The target is the transcriptional regulator BetI from Pantoea.

Target sequence: MKESAEALRTKILDAAIVLFIEKGIEKVTTRELTESVGISRSHIYHYFSNWQTLCLAALERFMHVDLENFADSLNLLTPRQRLLTLFESHLPSAPDATWQLYASFWQMAAHHEAYAALAEQMTAAWQAAGGGDNS

Starting binder sequence: SEKEEEIVEKGIERIKEFMSLLMTANLKYLKKIRKTKDPEEIKKLEKGLEKFMEEIREKSRELVKEVEEELD

A model of the two together, with the target as the first chain:
Amino acid sequence: MKESAEALRTKILDAAIVLFIEKGIEKVTTRELTESVGISRSHIYHYFSNWQTLCLAALERFMHVDLENFADSLNLLTPRQRLLTLFESHLPSAPDATWQLYASFWQMAAHHEAYAALAEQMTAAWQAAGGGDNS
Amino acid sequence: SEKEEEIVEKGIERIKEFMSLLMTANLKYLKKIRKTKDPEEIKKLEKGLEKFMEEIREKSRELVKEVEEELD
């Protein structure tokens, strides 16, 4: 089955997020990403106008998925299973990787307008969700 | 058990609160840093932000440990 353009775009972003968590966003190169996904640099830049645009899209996807993991009421998981999943993604045996990416993001947002705009978006989204379990 | 479910649900809520606090505090710091042109004041703000983030992260890990001990 041929992979859709949207599915490939998402695959690129997810691979970038993995590398960003492993090495720090500043240390990841286009070559490492192309090798990880198994596609050409020109193929990546078919979806993203430049490296900064790719990084912004990857961070945006990462933070939205992270928020959805908290706000999403999946019937597949009990509250206990959800908490354990969130521990593994945020506070597990390797919690520094996820927090390192957030820390890197905020540092970039302090110095780059495009990341600052995303920070405003995501802060508003978390504030809307951060009222907790309102029954 | 009902007690276990209450402990887990409070833990999830606490993590959400920590994320909201982190995002809000970081937004306040980055806005101050972007308005400031003095390099020494920027360094001070960046150090303050780093310390705040580590404190919240440490409190989050303590919460996880507390929840795990209560569930045992």
């Amino acid at each position: 089955m041929k992979e859709s353009a949207e599915a490939l775009r998402t695959k690129i972003l997810d691979a970038a997020i993995v590398l960003f968590i492993e090495k720090g966003i500043e240390k990841v190169t286009t070559r490492e990403l192309t090798e990880s996904v198994g596609i050409s640099r020109s193929h990546i830049y078919h979806y993203f106008s430049n490296w900064q645009t790719l990084c912004l899209a990857a961070l945006e996807r990462f933070m939205h998925v992270d928020l959805e993991n908290f706000a999403d009421s999946l019937n597949l998981l009990t509250p206990r299973q959800r908490l354990l999943t969130l521990f593994e993604s945020h506070l597990p045996s390797a919690p520094d990787a996820t927090w390192q990416l957030y820390a890197s993001f905020w540092q970039m947002a302090a110095h780059h307008e495009a990341y600052a705009a995303l920070a405003e978006q995501m802060t508003a989204a978390w504030q809307a969700a951060g009222g907790g379990d309102n029954s | 058990s009902e007690k276990e479910e209450e402990i887990v649900e409070k833990g999830i809520e606490r993590i959400k609160e920590f994320m909201s606090l982190l995002m809000t505090a970081n937004l306040k710091y980055l806005k101050k840093i972007r308005k400031t042109k003095d390099p020494e004041e920027i360094k001070k703000l960046e150090k303050g932000l780093e310390k705040f983030m580590e404190e919240i992260r440490e409190k989050s890990r303590e919460l996880v440990k507390e929840v795990e001990e209560e569930l045992d």

Every structure and outcome here is a computed prediction of the interface, and none has been measured in the lab.

The first mutant puts alanine in place of the binder's Ile33 and aspartate in place of Glu46, and is probably a worse binder. Ile33 rests against the target's Ala110, while Glu46 has no steady partner. The shorter alanine may leave a gap, but the mutant has no reliable placement to inspect, and either substitution could be responsible.

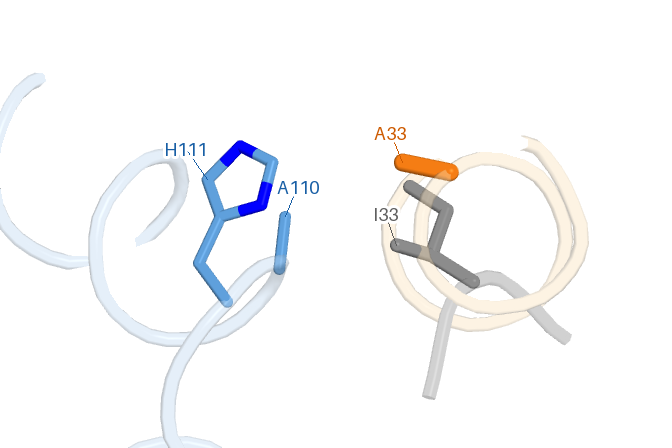
Alanine in place of Ile33 near Ala110 and His111, with the old side chain gray, the new one orange and target residues blue. These views use one predicted model apiece and draw its polar contacts as dashes; the text counts only contacts that most of the models share.

A mutant with alanine in place of Ser20, arginine in place of Asn26 and isoleucine in place of Arg34 shows greatly reduced predicted binding. Ser20 only grazes the target, but Asn26 lies against its Trp106, and Arg34 meets its Ala110 and forms a salt bridge with Glu113. Isoleucine cannot keep that charge pair, one possible reason why no dependable complex emerges.

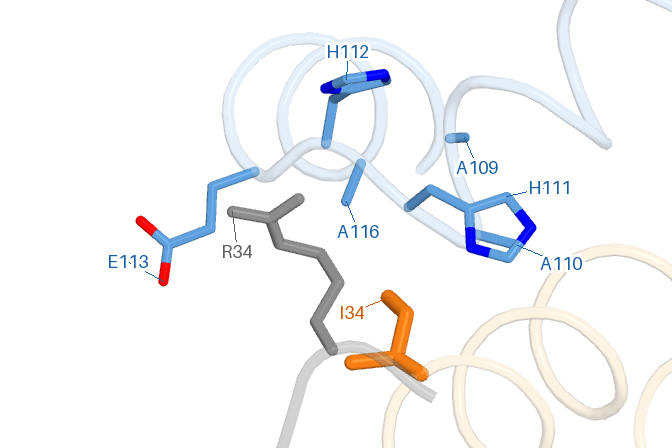
Isoleucine in place of Arg34, with the target's Ala110, Glu113 and Ala116.

With lysine in place of Leu27, the working design becomes a far weaker predicted binder. The leucine nestles against the target's Ala119, Glu120 and Thr123. Lysine might seem a good partner for the glutamate, yet the mutant finds no convincing position. The site appears to need hydrophobic packing more than a charge.

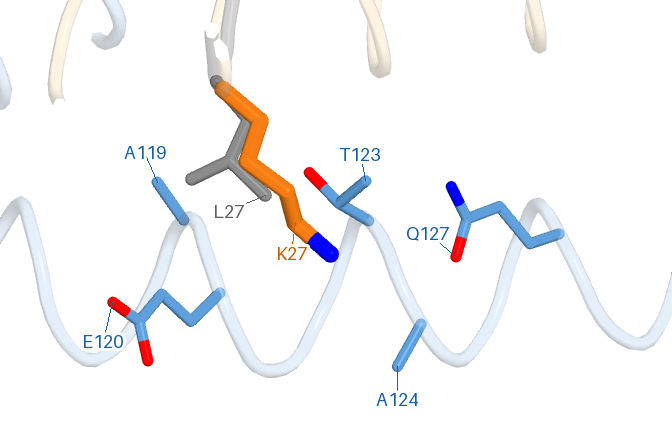
Lysine in place of Leu27, laid onto the earlier design's pose beside the target's Ala119, Glu120 and Thr123.

Our model estimates that leucine in place of Met19 leaves binding about the same. Methionine reaches the target's Phe70, Tyr102 and Trp126, whereas the shorter, branched leucine keeps only Trp126. Elsewhere, the binder's Met23 loses a backbone hydrogen bond to Thr123, and its Arg57 gains contact with Pro92. The starting design remains the working design.

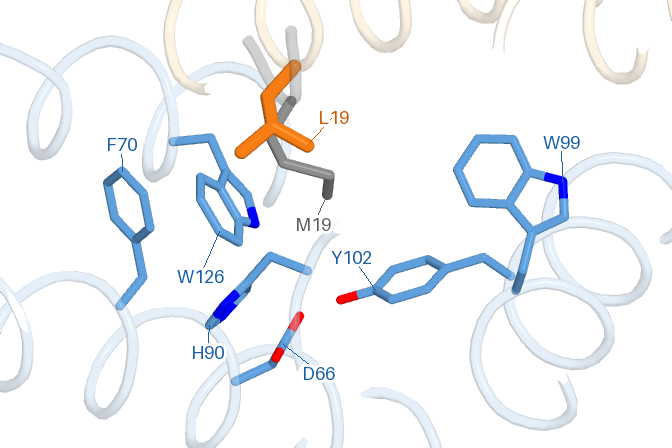
Leucine in place of Met19, among the target's Phe70, Tyr102 and Trp126.

Leucine in place of Glu4 is probably a neutral change. The glutamate brushes the target's Arg80, and the leucine merely brushes Pro79. A hydrophobic side chain presumably earns little at the fringe, where there is almost nothing to bury it against.

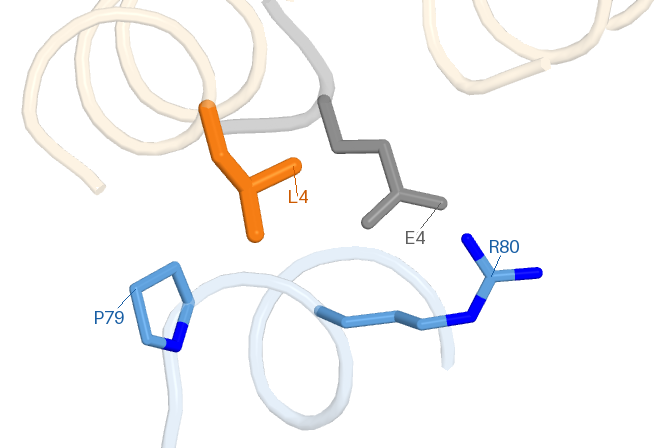
Leucine in place of Glu4, near the target's Pro79 and Arg80.

The mutant with tyrosine in place of Ile12, histidine in place of Met19 and tyrosine in place of Thr24 shows reduced predicted binding. Ile12 sits against the target's Leu83 and Leu86, Met19 lies among its aromatic rings, and Thr24 hydrogen-bonds to its Gln127. The new rings may be too bulky or polar, though the mutant's placement is too uncertain to tell.

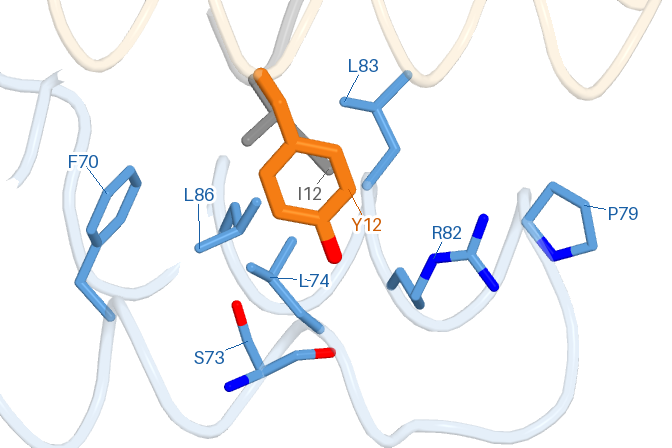
Tyrosine in place of Ile12, with the target's Phe70, Leu83 and Leu86.

Given valine in place of Leu22, leucine in place of Thr24 and phenylalanine in place of Leu30, the binder is predicted to be about equally effective. Val22 retains the target's Trp99 and Trp106. Leu24 trades the hydrogen bond to Gln127 for packing against Thr123, and Phe30 extends beyond Ala109 and Ala110 to Ala116 and Ala119. These gains may be offset by the binder's Met23 losing its backbone hydrogen bond and Arg57 leaving Trp99.

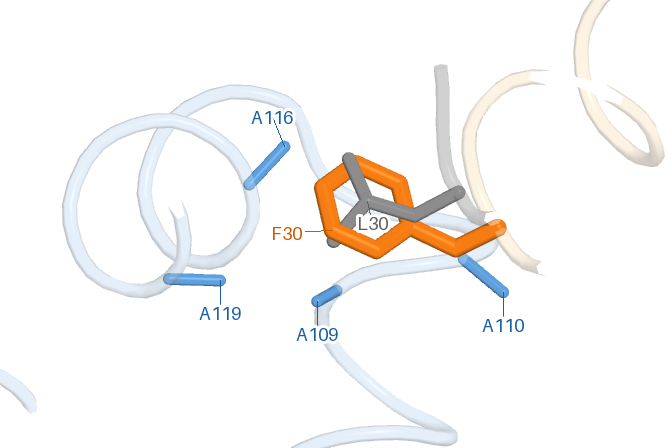
Phenylalanine in place of Leu30, with the target's Ala109, Ala110, Ala116 and Ala119.

By the model's estimate, glycine in place of Ser20 with proline in place of Lys31 sharply diminishes binding. Both original residues make only glancing contact with the target, so the missing complex more likely reflects damage to the binder's first helix. Glycine loosens a helix, and proline lacks the amide hydrogen needed for helical hydrogen bonding.

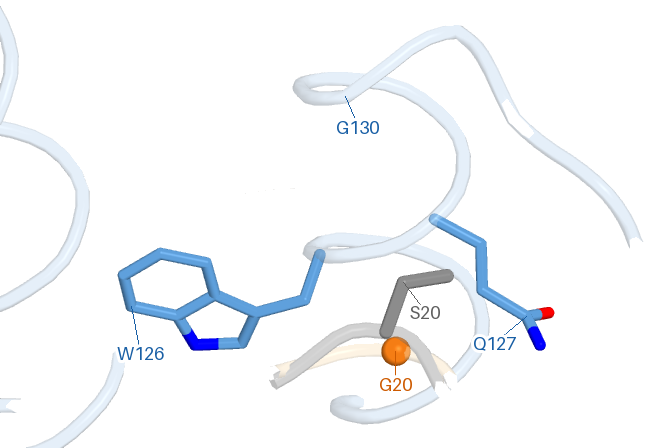
Glycine in place of Ser20, near the target's Trp126, Gln127 and Gly130.

Aspartate in place of Ser20, phenylalanine in place of Thr24 and threonine in place of Ser60 probably make a much worse binder, with no trustworthy placement. The mutant sets a charge near the target's Trp126, gives up the hydrogen bond to Gln127 and adds a branch beside Leu91. Losing that bond seems an insufficient explanation, since the mutant carrying Leu24 tolerates it.

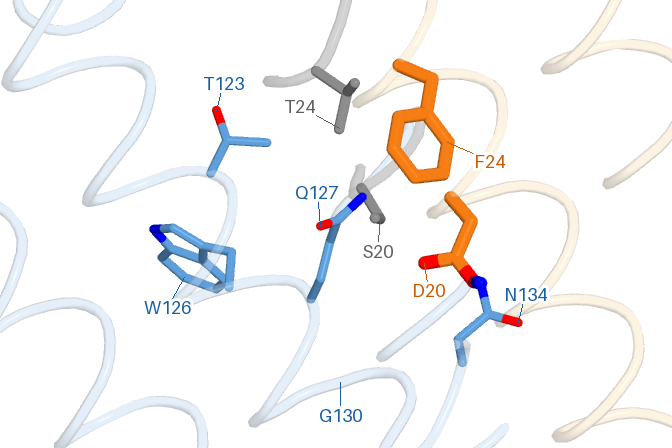
Aspartate in place of Ser20 and phenylalanine in place of Thr24, with the target's Thr123, Trp126 and Gln127.

The mutant with methionine in place of Glu68 shows improved predicted binding. Glutamate hardly reaches the target's Phe87, whereas methionine settles against both Leu84 and Phe87. The binder's Leu71 also gains contact with Arg80, and its Arg57 with Pro92. A flexible, nonpolar chain plausibly suits this greasy patch better than a carboxylate. This mutant becomes the working design.

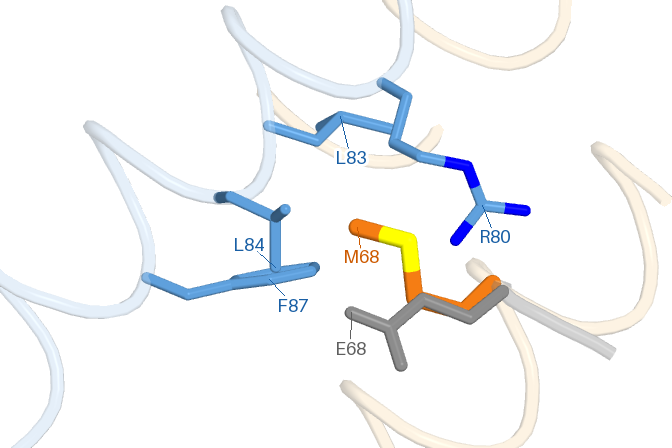
Methionine in place of Glu68, with the old binder laid onto the new pose beside the target's Leu84 and Phe87.

With alanine in place of Glu9, isoleucine in place of Lys16 and serine in place of Glu17, the new working design becomes a weaker predicted binder. Ile16 keeps the target's Phe70 and adds Ala129 and Gly130, while Ala9 and Ser17 have no stable partners. However, the binder's Met23 loses its backbone hydrogen bond, Lys31 its packing against Glu120, and Leu63 its contact with Phe87. A local gain can come with losses across the interface.

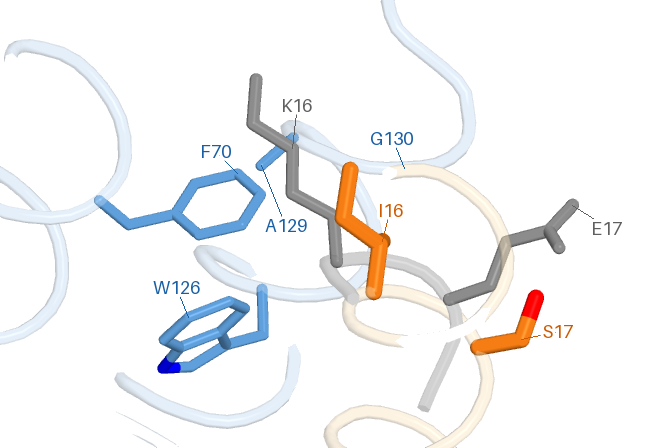
Isoleucine in place of Lys16 and serine in place of Glu17, near the target's Phe70, Ala129 and Gly130.

The model estimates that valine in place of Leu30 with arginine in place of Lys31 boosts binding. Valine keeps the target's Ala109 and Ala110 and adds Trp106, while arginine preserves the salt bridge to Glu120. On the binder's second helix, Leu49 now meets Trp106 and Met53 meets Ala103, although Met19 and Met23 leave Tyr102. The pair may let the helices seat better, and both substitutions are carried forward.

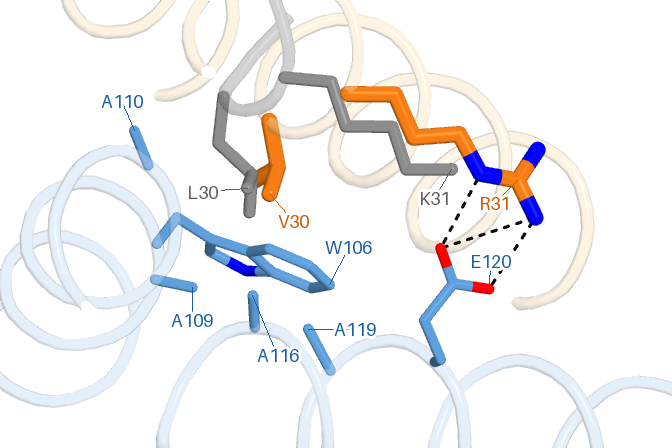
Valine in place of Leu30 and arginine in place of Lys31, with the target's Trp106, Ala109, Ala110 and Glu120.

Proline in place of Ile33 probably gives a far worse binder. Isoleucine covers the target's Ala110, and without it the mutant has no credible docked position. Proline likely both disturbs the helix and removes packing, which fits the earlier setback with alanine here.

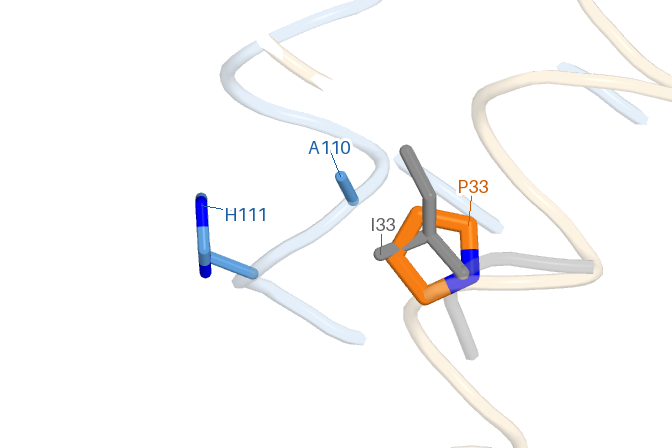
Proline in place of Ile33, near the target's Ala110 and His111.

A mutant with glutamate in place of Lys16, asparagine in place of Arg31 and lysine in place of Glu46 shows reduced predicted binding. Glu16 adds a hydrogen bond to the backbone of the target's Gly130. Asn31, short and neutral, gives up the salt bridge to Glu120. Lys46 still hydrogen-bonds to His111 but lacks the backbone hydrogen bond that Glu46 now makes with Gln107. The lost charge pair is a plausible cause, though it is not tested alone.

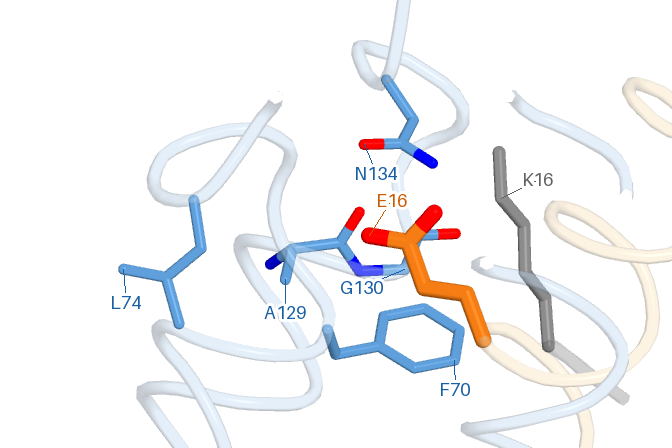
Glutamate in place of Lys16, with the target's Phe70, Ala129 and Gly130.

With leucine in place of Ser20, isoleucine in place of Arg57 and glutamine in place of Val64, the binder is predicted to be stronger. Leu20 leans on the target's Gln127, which serine only skims, although the binder's Thr24 loses its hydrogen bond there. Ile57 keeps Pro92 and Trp99 and spreads along the loop over Ser93, Ala94 and Pro95. Gln64 retains Phe87 and hydrogen-bonds to the backbone of Leu91. A closer fit to this loop may explain the gain, and all three substitutions enter the working design.

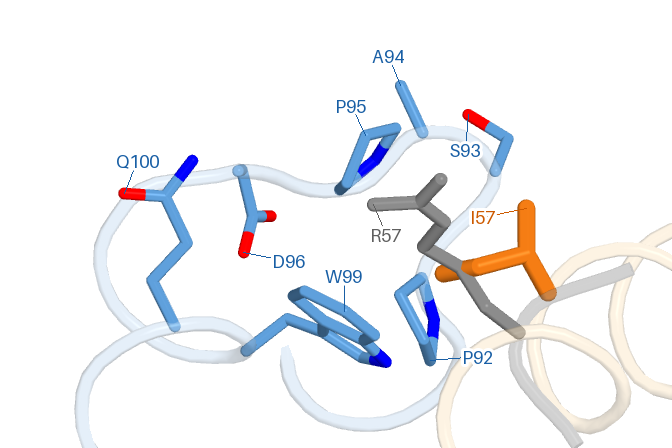
Isoleucine in place of Arg57, with the target's Pro92, Ser93, Ala94, Pro95 and Trp99.

Our model finds little change in binding with phenylalanine in place of both Met19 and Met23 and serine in place of Leu49. Phe19 keeps the target's Trp126 and exchanges His90 for Asp66, Ser89 and Leu91. Phe23 adds Met63 and Tyr102 to the methionine's partners. Ser49, however, lets go of Trp106 and Gln107, and the binder's Ile15 leaves Phe70 and Phe87. Gains and losses seem to cancel, and the working design stands.

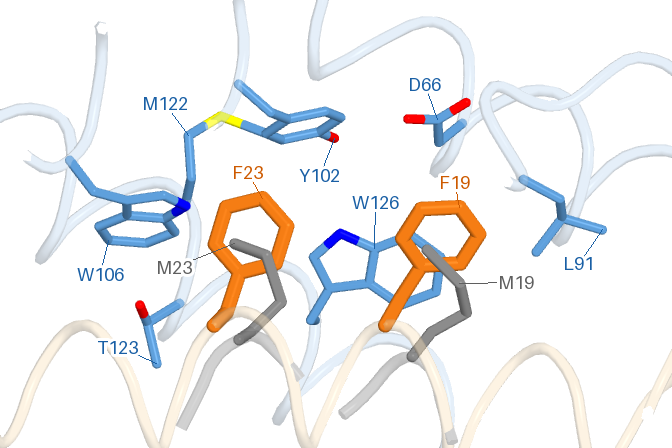
Phenylalanine in place of Met19 and Met23, with the target's Tyr102, Trp106 and Trp126.

Phenylalanine in place of Leu49 probably yields a worse binder. The ring keeps the target's Trp106 but loses Gln107, and the backbone hydrogen bonds from the binder's Glu46 to Gln107 and Met53 to Trp99 disappear. Since the mutant with a small serine here holds its own, excess bulk may be nudging the second helix away.

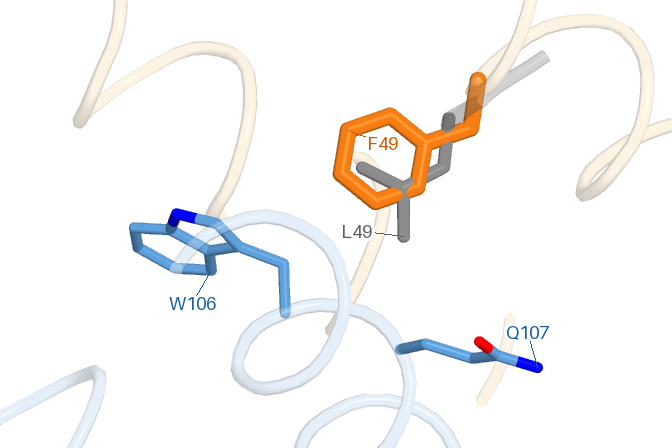
Phenylalanine in place of Leu49, beside the target's Trp106 and Gln107.

The mutant with valine in place of Leu27 and lysine in place of Leu49 shows much reduced predicted binding. Valine reaches the target's Ala119 but no longer Glu120 or Thr123. Lysine only grazes Trp106 and Gln107, and the binder's Glu46 and Met53 again lose their backbone hydrogen bonds. Both substitutions may contribute, and the result agrees with the earlier sign that position 27 suits leucine.

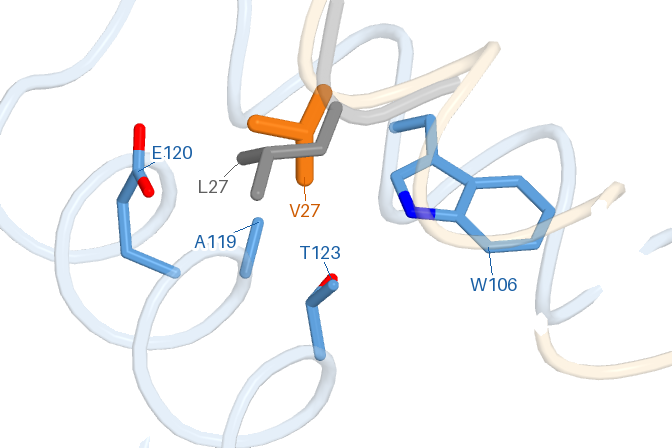
Valine in place of Leu27, with the target's Ala119, Glu120 and Thr123.

The best design overall carries Leu20, Val30, Arg31, Ile57, Gln64 and Met68. It is predicted to bind far better than the starting design, with a confidently modelled interface.

Final binder sequence: SEKEEEIVEKGIERIKEFMLLLMTANLKYVRKIRKTKDPEEIKKLEKGLEKFMEEIIEKSRELQKEVMEELD

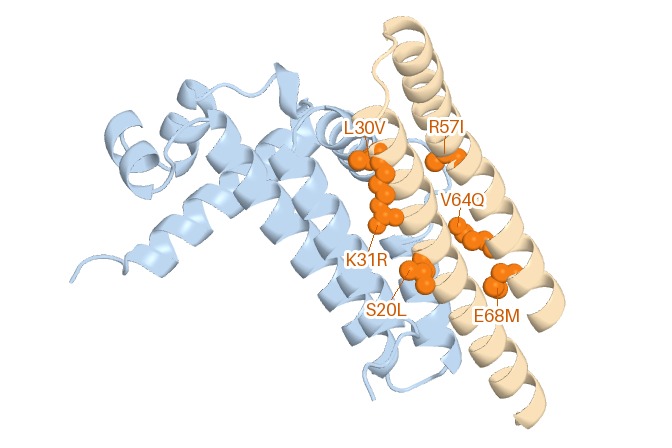
The final complex, with the target pale blue, the binder pale orange and the side chains that differ from the start as orange spheres.

For this target, the predictions favor two helices presenting a largely hydrophobic face. On the binder's first helix, Ile12 and Ile15 cover the patch around the target's Leu86, and positions 19 and 23 take methionine or phenylalanine against its Trp126. Leu27 has the clearest case for preservation, with Val30 and Ile33 covering the target's Ala110 nearby. A long, positive side chain at position 31 pairs with the target's Glu120.

On the second helix, the predictions favor moderately sized nonpolar residues: Leu49 and Met53 at the target's Trp106, Ile57 along its Pro92 loop, and methionine at 68 by its Phe87. Glutamine at 64 offers a hydrogen bond to that loop's backbone. Of the retained substitutions, only Met68 is shown to help on its own. The predictions argue against proline within the first helix, a charged or shortened side chain at 27, and an aromatic ring or probably lysine at 49.